Biochemist: The target is an EfeO-type cupredoxin-like domain-containing protein from bacteria.

Its sequence: MAGNVIDIAADMGGFDRKTVRVRAGEPVTVRLTSLDNSHHTDGGGRHQWAVEELGVNIVAPPLGSSYRTFTPDKPGTYTFYCDICCGGRANPAMSGKLIVAG

The starting antibody Fv, with heavy (HC) and light (LC) chains each numbered sequentially: VH: QVQLQQSGPRLVRPSQTLSLTCAISGDSVSAIGVFWSWIRQSPSRGLEWLGRTFYYDSFYNDYAVSVKSRITVNPDTSRNQFTLQLNSVTPEDTALYYCARAGYDEDEDNVNAFAYWGQGTLVTVSS VL: QSALTQPASVSGSPGQSITISCTGTSSDLGFTTSVNWYQQHPDKAPKVLLYEDDKRASGVSSRFSGSKSGNTASLTISGLQAEDQADYHCSSRGLGGGYVFGGGTKLTVL

In silico complex, binder last:
Amino acid sequence: MAGNVIDIAADMGGFDRKTVRVRAGEPVTVRLTSLDNSHHTDGGGRHQWAVEELGVNIVAPPLGSSYRTFTPDKPGTYTFYCDICCGGRANPAMSGKLIVAG
Amino acid sequence: QVQLQQSGPRLVRPSQTLSLTCAISGDSVSAIGVFWSWIRQSPSRGLEWLGRTFYYDSFYNDYAVSVKSRITVNPDTSRNQFTLQLNSVTPEDTALYYCARAGYDEDEDNVNAFAYWGQGTLVTVSS
Amino acid sequence: QSALTQPASVSGSPGQSITISCTGTSSDLGFTTSVNWYQQHPDKAPKVLLYEDDKRASGVSSRFSGSKSGNTASLTISGLQAEDQADYHCSSRGLGGGYVFGGGTKLTVL
Repeated sequence: MAGNVIDIAADMGGFDRKTVRVRAGEPVTVRLTSLDNSHHTDGGGRHQWAVEELGVNIVAPPLGSSYRTFTPDKPGTYTFYCDICCGGRANPAMSGKLIVAG
Repeated sequence: QVQLQQSGPRLVRPSQTLSLTCAISGDSVSAIGVFWSWIRQSPSRGLEWLGRTFYYDSFYNDYAVSVKSRITVNPDTSRNQFTLQLNSVTPEDTALYYCARAGYDEDEDNVNAFAYWGQGTLVTVSS
Repeated sequence: QSALTQPASVSGSPGQSITISCTGTSSDLGFTTSVNWYQQHPDKAPKVLLYEDDKRASGVSSRFSGSKSGNTASLTISGLQAEDQADYHCSSRGLGGGYVFGGGTKLTVL
């Protein structure tokens, strides 16, 4: 994995971090881990970390991880979310803030 | 202000069911993005998470593997409370039992750690 | 499931710095993402000190700091005071919606 690695986890109760901070123009890797197995969740144990404005979409398998490296160019505050299960982005536990500092 | 108030018997005989109640004020047991847990503490095992209930379109439960066959956590929206039932207890279930809240709070970044705890109930399992 | 490993006890004198370790394993998937620390005085419920490895909860003194490298998280208390004498617990998310706690560390201030 290239660049700084930021770890975040999710289960049916939501993400374990509310905020992710990165710098504009610097490559970053977000690694999403699902803490759910495939048996008792409505998304099949998968979870998502997505930022619509940046075209970033990470889907972690049950009890596993997935990652994406990207370079955010524009400073600002963006919403990250999981829409796979659990009420989706309307659930405040399934969303958070990506802060891109200049 | 979220407050958690516990109630229930403090002495339980082996093989019986341990039952505790946690009444919630300042929040709803059906609040989305929040989960309601039972945690116990003993000298030999320290803090031990037992299970939770939470809501987003219905109520869901997750339980620790160590107690999964014996535990039920039940929400009660009409009384705004949640209960612990632990069946078939043994003296090893003697512990200080807490209810606790973690999850979303619009005023705080802490969504992962348990910021609100009940007062604790010492339950002794003994003949 | 596995408990996070902490030393059973640590001691220090007023004014010193001490560090309490918390070690996870590969089976502690939530440990790599976020570790929390609690302070617990006798006969009281645990109180959040740090969350997300190094972020202080509201009202917590800057004398408390955290770090994490690999499978080890650390709580450091600088300028040790008598009131810091307490039990300290680390925790992380566990599998299937659960949580995992360390065994706890008793800090004695001499």

Structural biologist: Every structure and every gain, loss or tie here is a computational estimate, not a measurement.

Biochemist: After the LC G94A replacement, does binding go down?

Structural biologist: No, it is predicted to go up. Like glycine, this CDR-L3 alanine only grazes target Leu35. Any benefit may be indirect: HC Asn112 gains a hydrogen bond to the target's Asp16 backbone, while CDR-L1 packing rearranges. This candidate becomes the parent sequence.

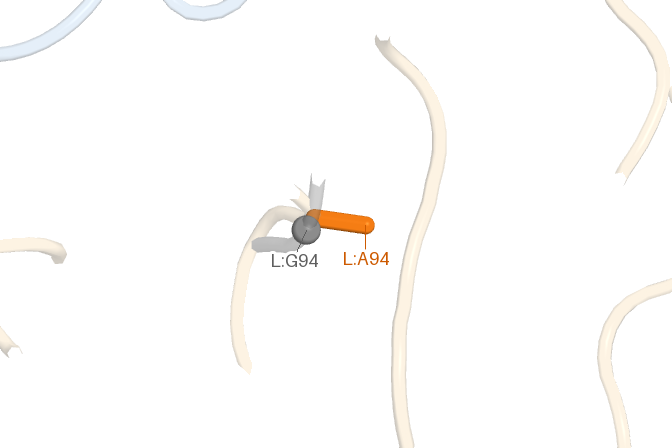
LC G94A, with old side chain gray and new orange; target residues, blue in close-ups, are too distant to appear here. Each close-up shows one of several predicted models, with close polar atoms joined by dashes; some don't hold up in repeat predictions, and the text doesn't count them.

Biochemist: How does LC R93Q look for binding?

Structural biologist: Very poor; predicted binding deteriorates sharply. In CDR-L3, arginine forms a salt bridge with target Asp11 and hydrogen bonds to the Gly14 and Phe15 backbone. Shorter, neutral glutamine hydrogen-bonds to Asp11 but loses that network, which probably explains the drop.

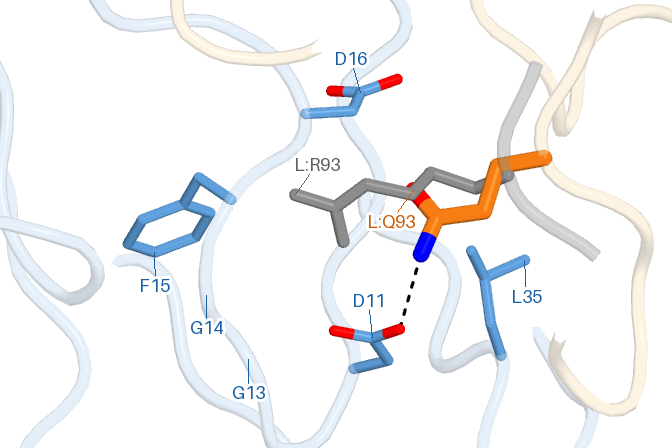
LC R93Q with target Asp11, Gly14, Phe15, Asp16 and Leu35.

Biochemist: Predict the consequence of LC T33Y for target engagement.

Structural biologist: Weaker engagement is expected. The CDR-L1 threonine rests against target Leu35, and tyrosine also reaches target Ala9 and Thr33. However, LC Arg93 loses its hydrogen bond to target Gly14, so the ring's bulk may disturb the fit.

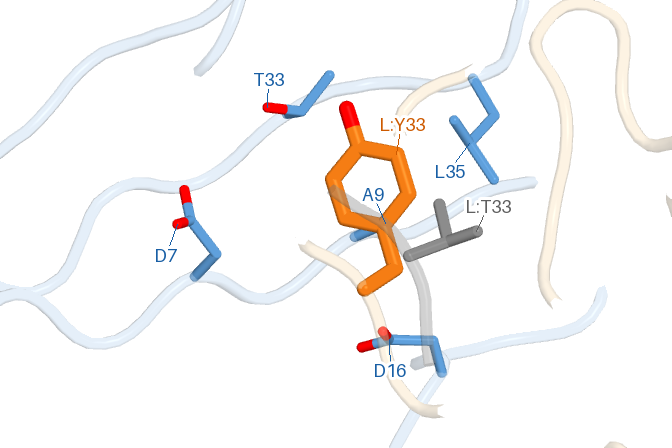
LC T33Y with target Ala9, Thr33 and Leu35.

Biochemist: Does binding fall with HC D109G?

Structural biologist: Yes, in the prediction it falls. The CDR-H3 aspartate only brushes target Lys18, and glycine makes no lasting contact. LC Arg93 also loses contacts with target Phe15 and Asp16. Glycine might loosen the loop, but the local contacts explain little.

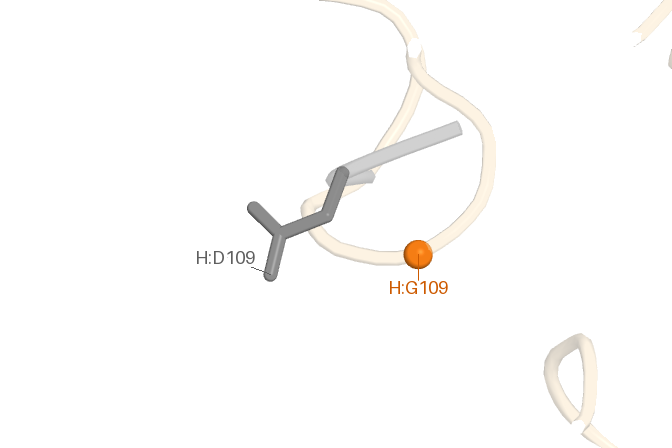
HC D109G, with no target residue near enough to draw.

Biochemist: How does LC T32V look?

Structural biologist: Promising: modelled binding improves. Threonine in CDR-L1 skims target Asp7 and Asp16, whereas valine has no steady contact. Neighboring LC Phe31 now lies against target Asp7, so the effect may come through loop positioning. Valine joins LC Ala94 in the parent sequence.

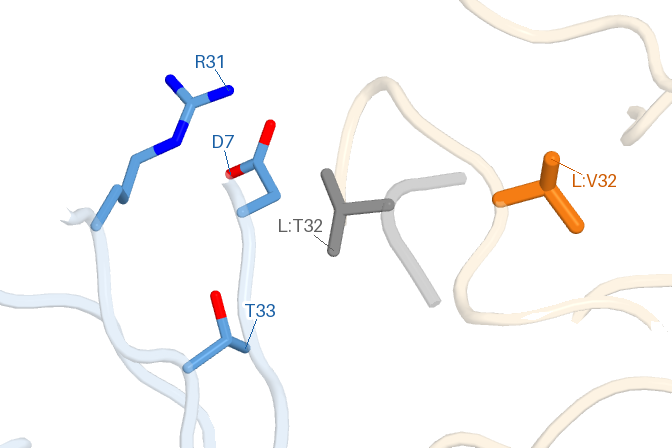
LC T32V with target Asp7, Arg31 and Thr33.

Biochemist: What should LC G96H do to engagement?

Structural biologist: It is predicted to weaken it. Histidine keeps the CDR-L3 glycine's backbone hydrogen bond with target Leu35 and adds contact with Asn37. Yet hydrogen bonds from LC Arg93 to target Phe15 and HC Tyr56 to target Cys86 disappear, perhaps the price of accommodating the ring.

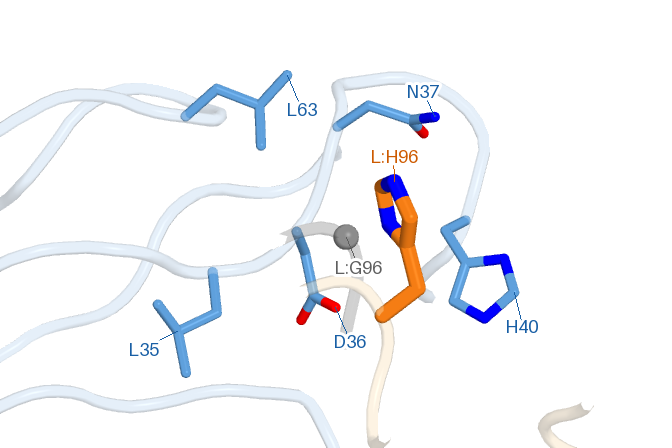
LC G96H with target Leu35, Asp36, Asn37 and His40.

Biochemist: After LC S34K, does binding go down?

Structural biologist: Yes, computed binding drops steeply. The CDR-L1 serine hydrogen-bonds with target Asp16. Lysine substitutes a salt bridge and reaches the target's Asp7 backbone, while target Arg17 switches its salt bridge from LC Asp53 to LC Glu52. Complementary charge apparently cannot replace serine's close fit.

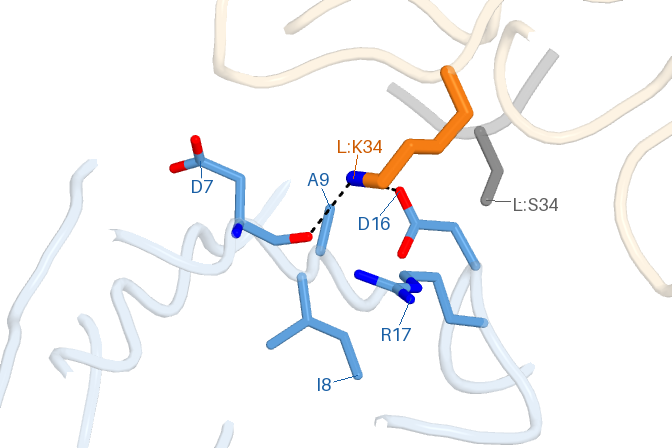
LC S34K with target Asp7, Asp16 and Arg17.

Biochemist: And how does LC S34Y look?

Structural biologist: Very poor; predicted binding is far weaker. Tyrosine trades serine's hydrogen bonds with target Asp16 for bonds to Asp7 and Arg17, and the antibody shifts on the target. Together with lysine, this suggests the site needs a small residue.

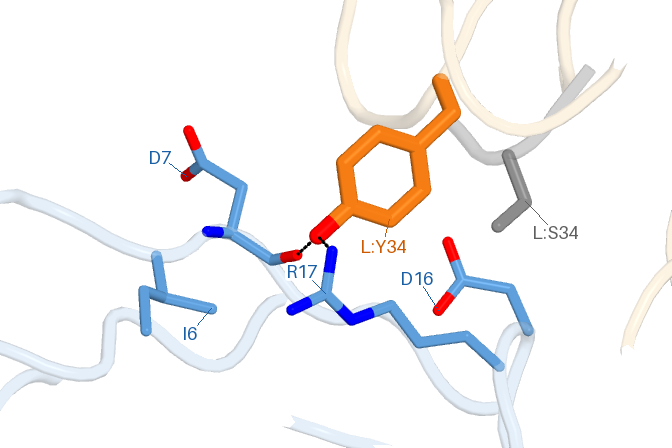
LC S34Y with target Ile6, Asp7, Asp16 and Arg17.

Biochemist: Predict the consequence of HC Y104T.

Structural biologist: No real change in engagement is expected. Both side chains meet target Pro92 from CDR-H3, so the aromatic ring seems dispensable. The parent sequence keeps tyrosine.

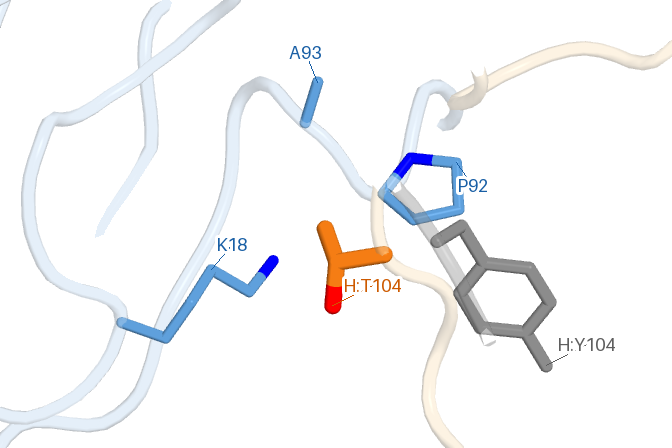
HC Y104T with target Lys18, Pro92 and Ala93.

Biochemist: Does LC R93N lower binding?

Structural biologist: Yes, the predicted loss is large. Asparagine still touches target Leu35 but gives up the Asp11 salt bridge and the hydrogen bonds to the Gly13, Gly14 and Phe15 backbone. As with glutamine, a neutral amide seems no substitute for arginine's reach and charge.

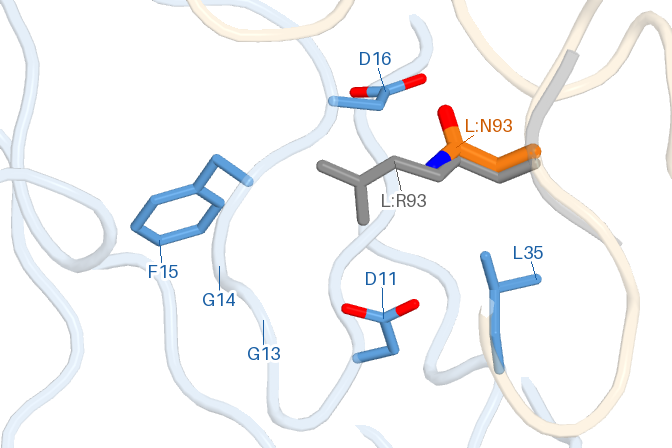
LC R93N with target Asp11, Gly13, Gly14, Phe15 and Leu35.

Biochemist: How does HC Y56F look for binding?

Structural biologist: Unremarkable, with computed binding about level. Removing the CDR-H2 hydroxyl removes hydrogen bonds to target Asp42 and Cys86, but the ring still sits against both, along with Met12 and Gly87. Packing appears to be what matters. Tyrosine stays.

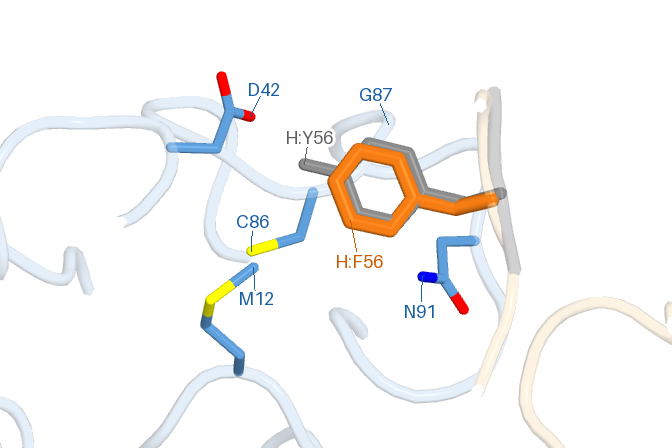
HC Y56F with target Met12, Asp42, Cys86 and Gly87.

Biochemist: What do you expect from LC F31R?

Structural biologist: Weaker engagement, by the prediction. The CDR-L1 phenylalanine leans on target Asp7. Arginine forms a salt bridge there and a hydrogen bond to target Ser65, but also presses against target Arg31. Repulsion between the positive charges may outweigh the gains.

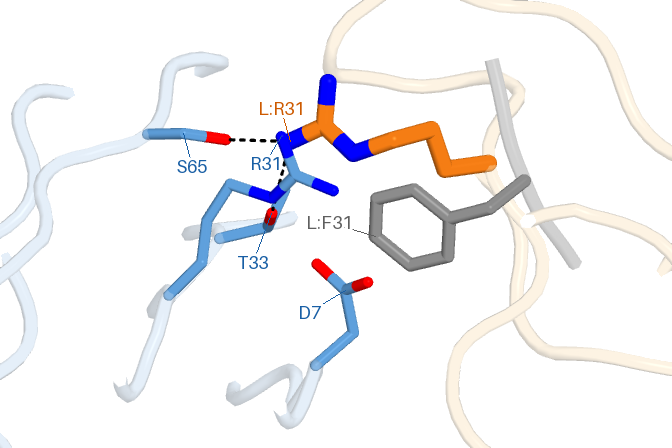
LC F31R with target Asp7, Arg31, Thr33 and Ser65.

Biochemist: Does binding go down after HC F35I?

Structural biologist: No, modelled binding goes up instead. Phenylalanine in CDR-H1 touches target Gly13 and Ala93, while isoleucine keeps only Gly13. HC Asp62 no longer sits near the like-charged target Asp36, but that also happens in weaker candidates, so the contacts leave the gain unexplained. Isoleucine enters the parent sequence.

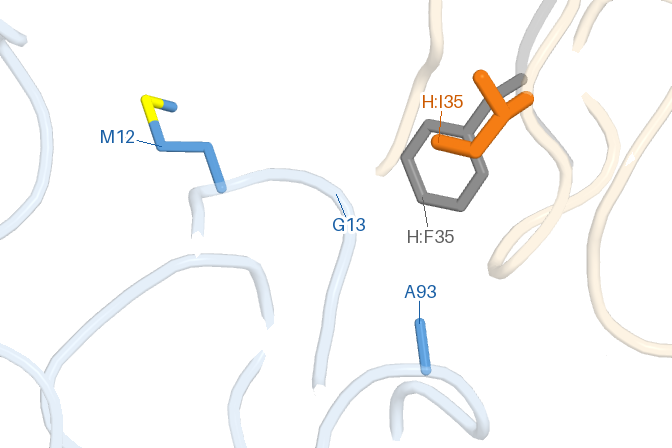
HC F35I with target Met12, Gly13 and Ala93.

Biochemist: How does LC V32L look?

Structural biologist: Unremarkable; predicted binding is essentially unchanged. Neither residue holds a contact with the target, which may be why the extra carbon matters little. Valine remains.

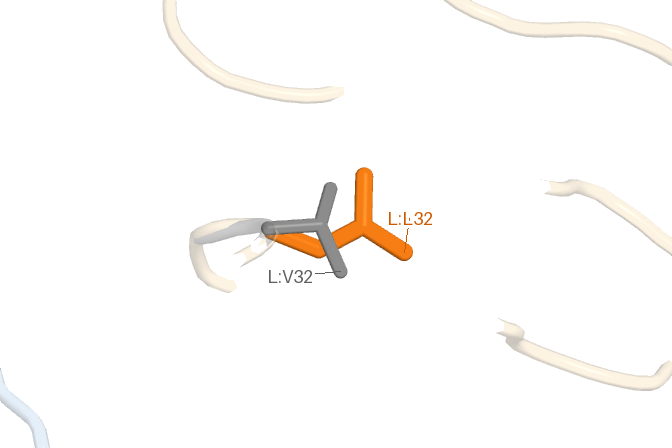
LC V32L, with no target residue near enough to draw.

Biochemist: Predict the consequence of HC I32L for engagement.

Structural biologist: It is expected to stay about the same. The CDR-H1 isoleucine contacts target Asn91, and leucine adds Pro92 without evident benefit. The parent sequence keeps isoleucine.

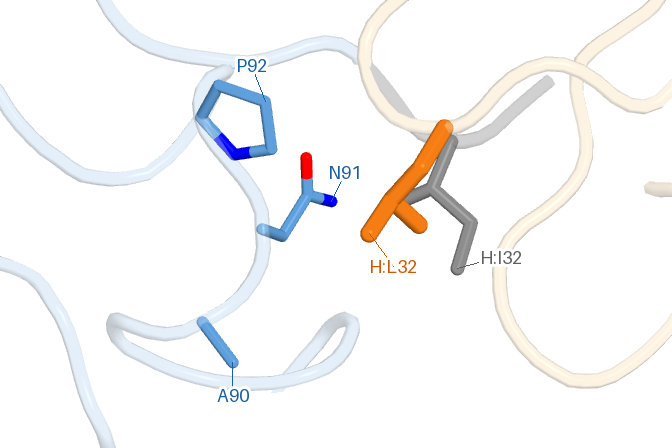
HC I32L with target Ala90, Asn91 and Pro92.

Biochemist: Which candidate is best overall?

Structural biologist: The one combining LC G94A, LC T32V and HC F35I. It is predicted to bind far better than the start, with a confidently modelled interface.

Its sequence: VH: QVQLQQSGPRLVRPSQTLSLTCAISGDSVSAIGVIWSWIRQSPSRGLEWLGRTFYYDSFYNDYAVSVKSRITVNPDTSRNQFTLQLNSVTPEDTALYYCARAGYDEDEDNVNAFAYWGQGTLVTVSS VL: QSALTQPASVSGSPGQSITISCTGTSSDLGFVTSVNWYQQHPDKAPKVLLYEDDKRASGVSSRFSGSKSGNTASLTISGLQAEDQADYHCSSRALGGGYVFGGGTKLTVL

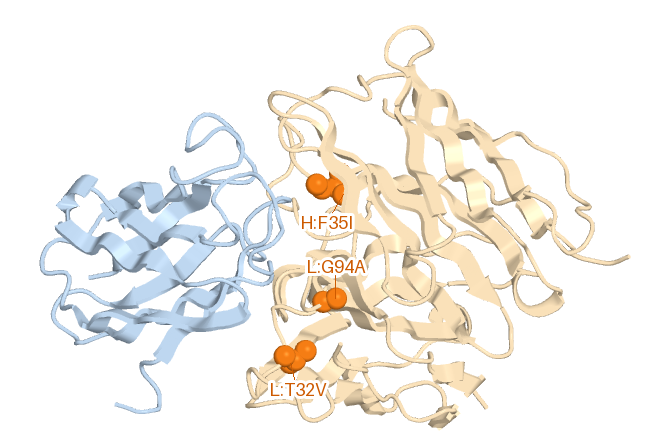
The final complex, target pale blue and binder pale orange, with side chains that differ from the start as orange spheres.

Biochemist: So what does this target want from a binder?

Structural biologist: Above all, the predictions favor arginine at LC 93, pairing with target Asp11 and the nearby backbone, and a small serine at LC 34, hydrogen-bonding with target Asp16. An aromatic ring at HC 56 suits the target's Met12 and Cys86 patch, with or without a hydroxyl. Salt bridges from HC Arg52 to target Asp11 and LC Asp53 to target Arg17 also feature, though no candidate tests them.

Around that core, they favor alanine at LC 94, valine or leucine at LC 32 and isoleucine at HC 35, and tolerate threonine at HC 104 and leucine at HC 32. They disfavor neutral amides at LC 93, bulky replacements at LC 33, 34 and 96, glycine at HC 109, and arginine beside target Arg31. Preserving the network around the target's Asp11 to Asp16 loop appears to count for more than adding contacts.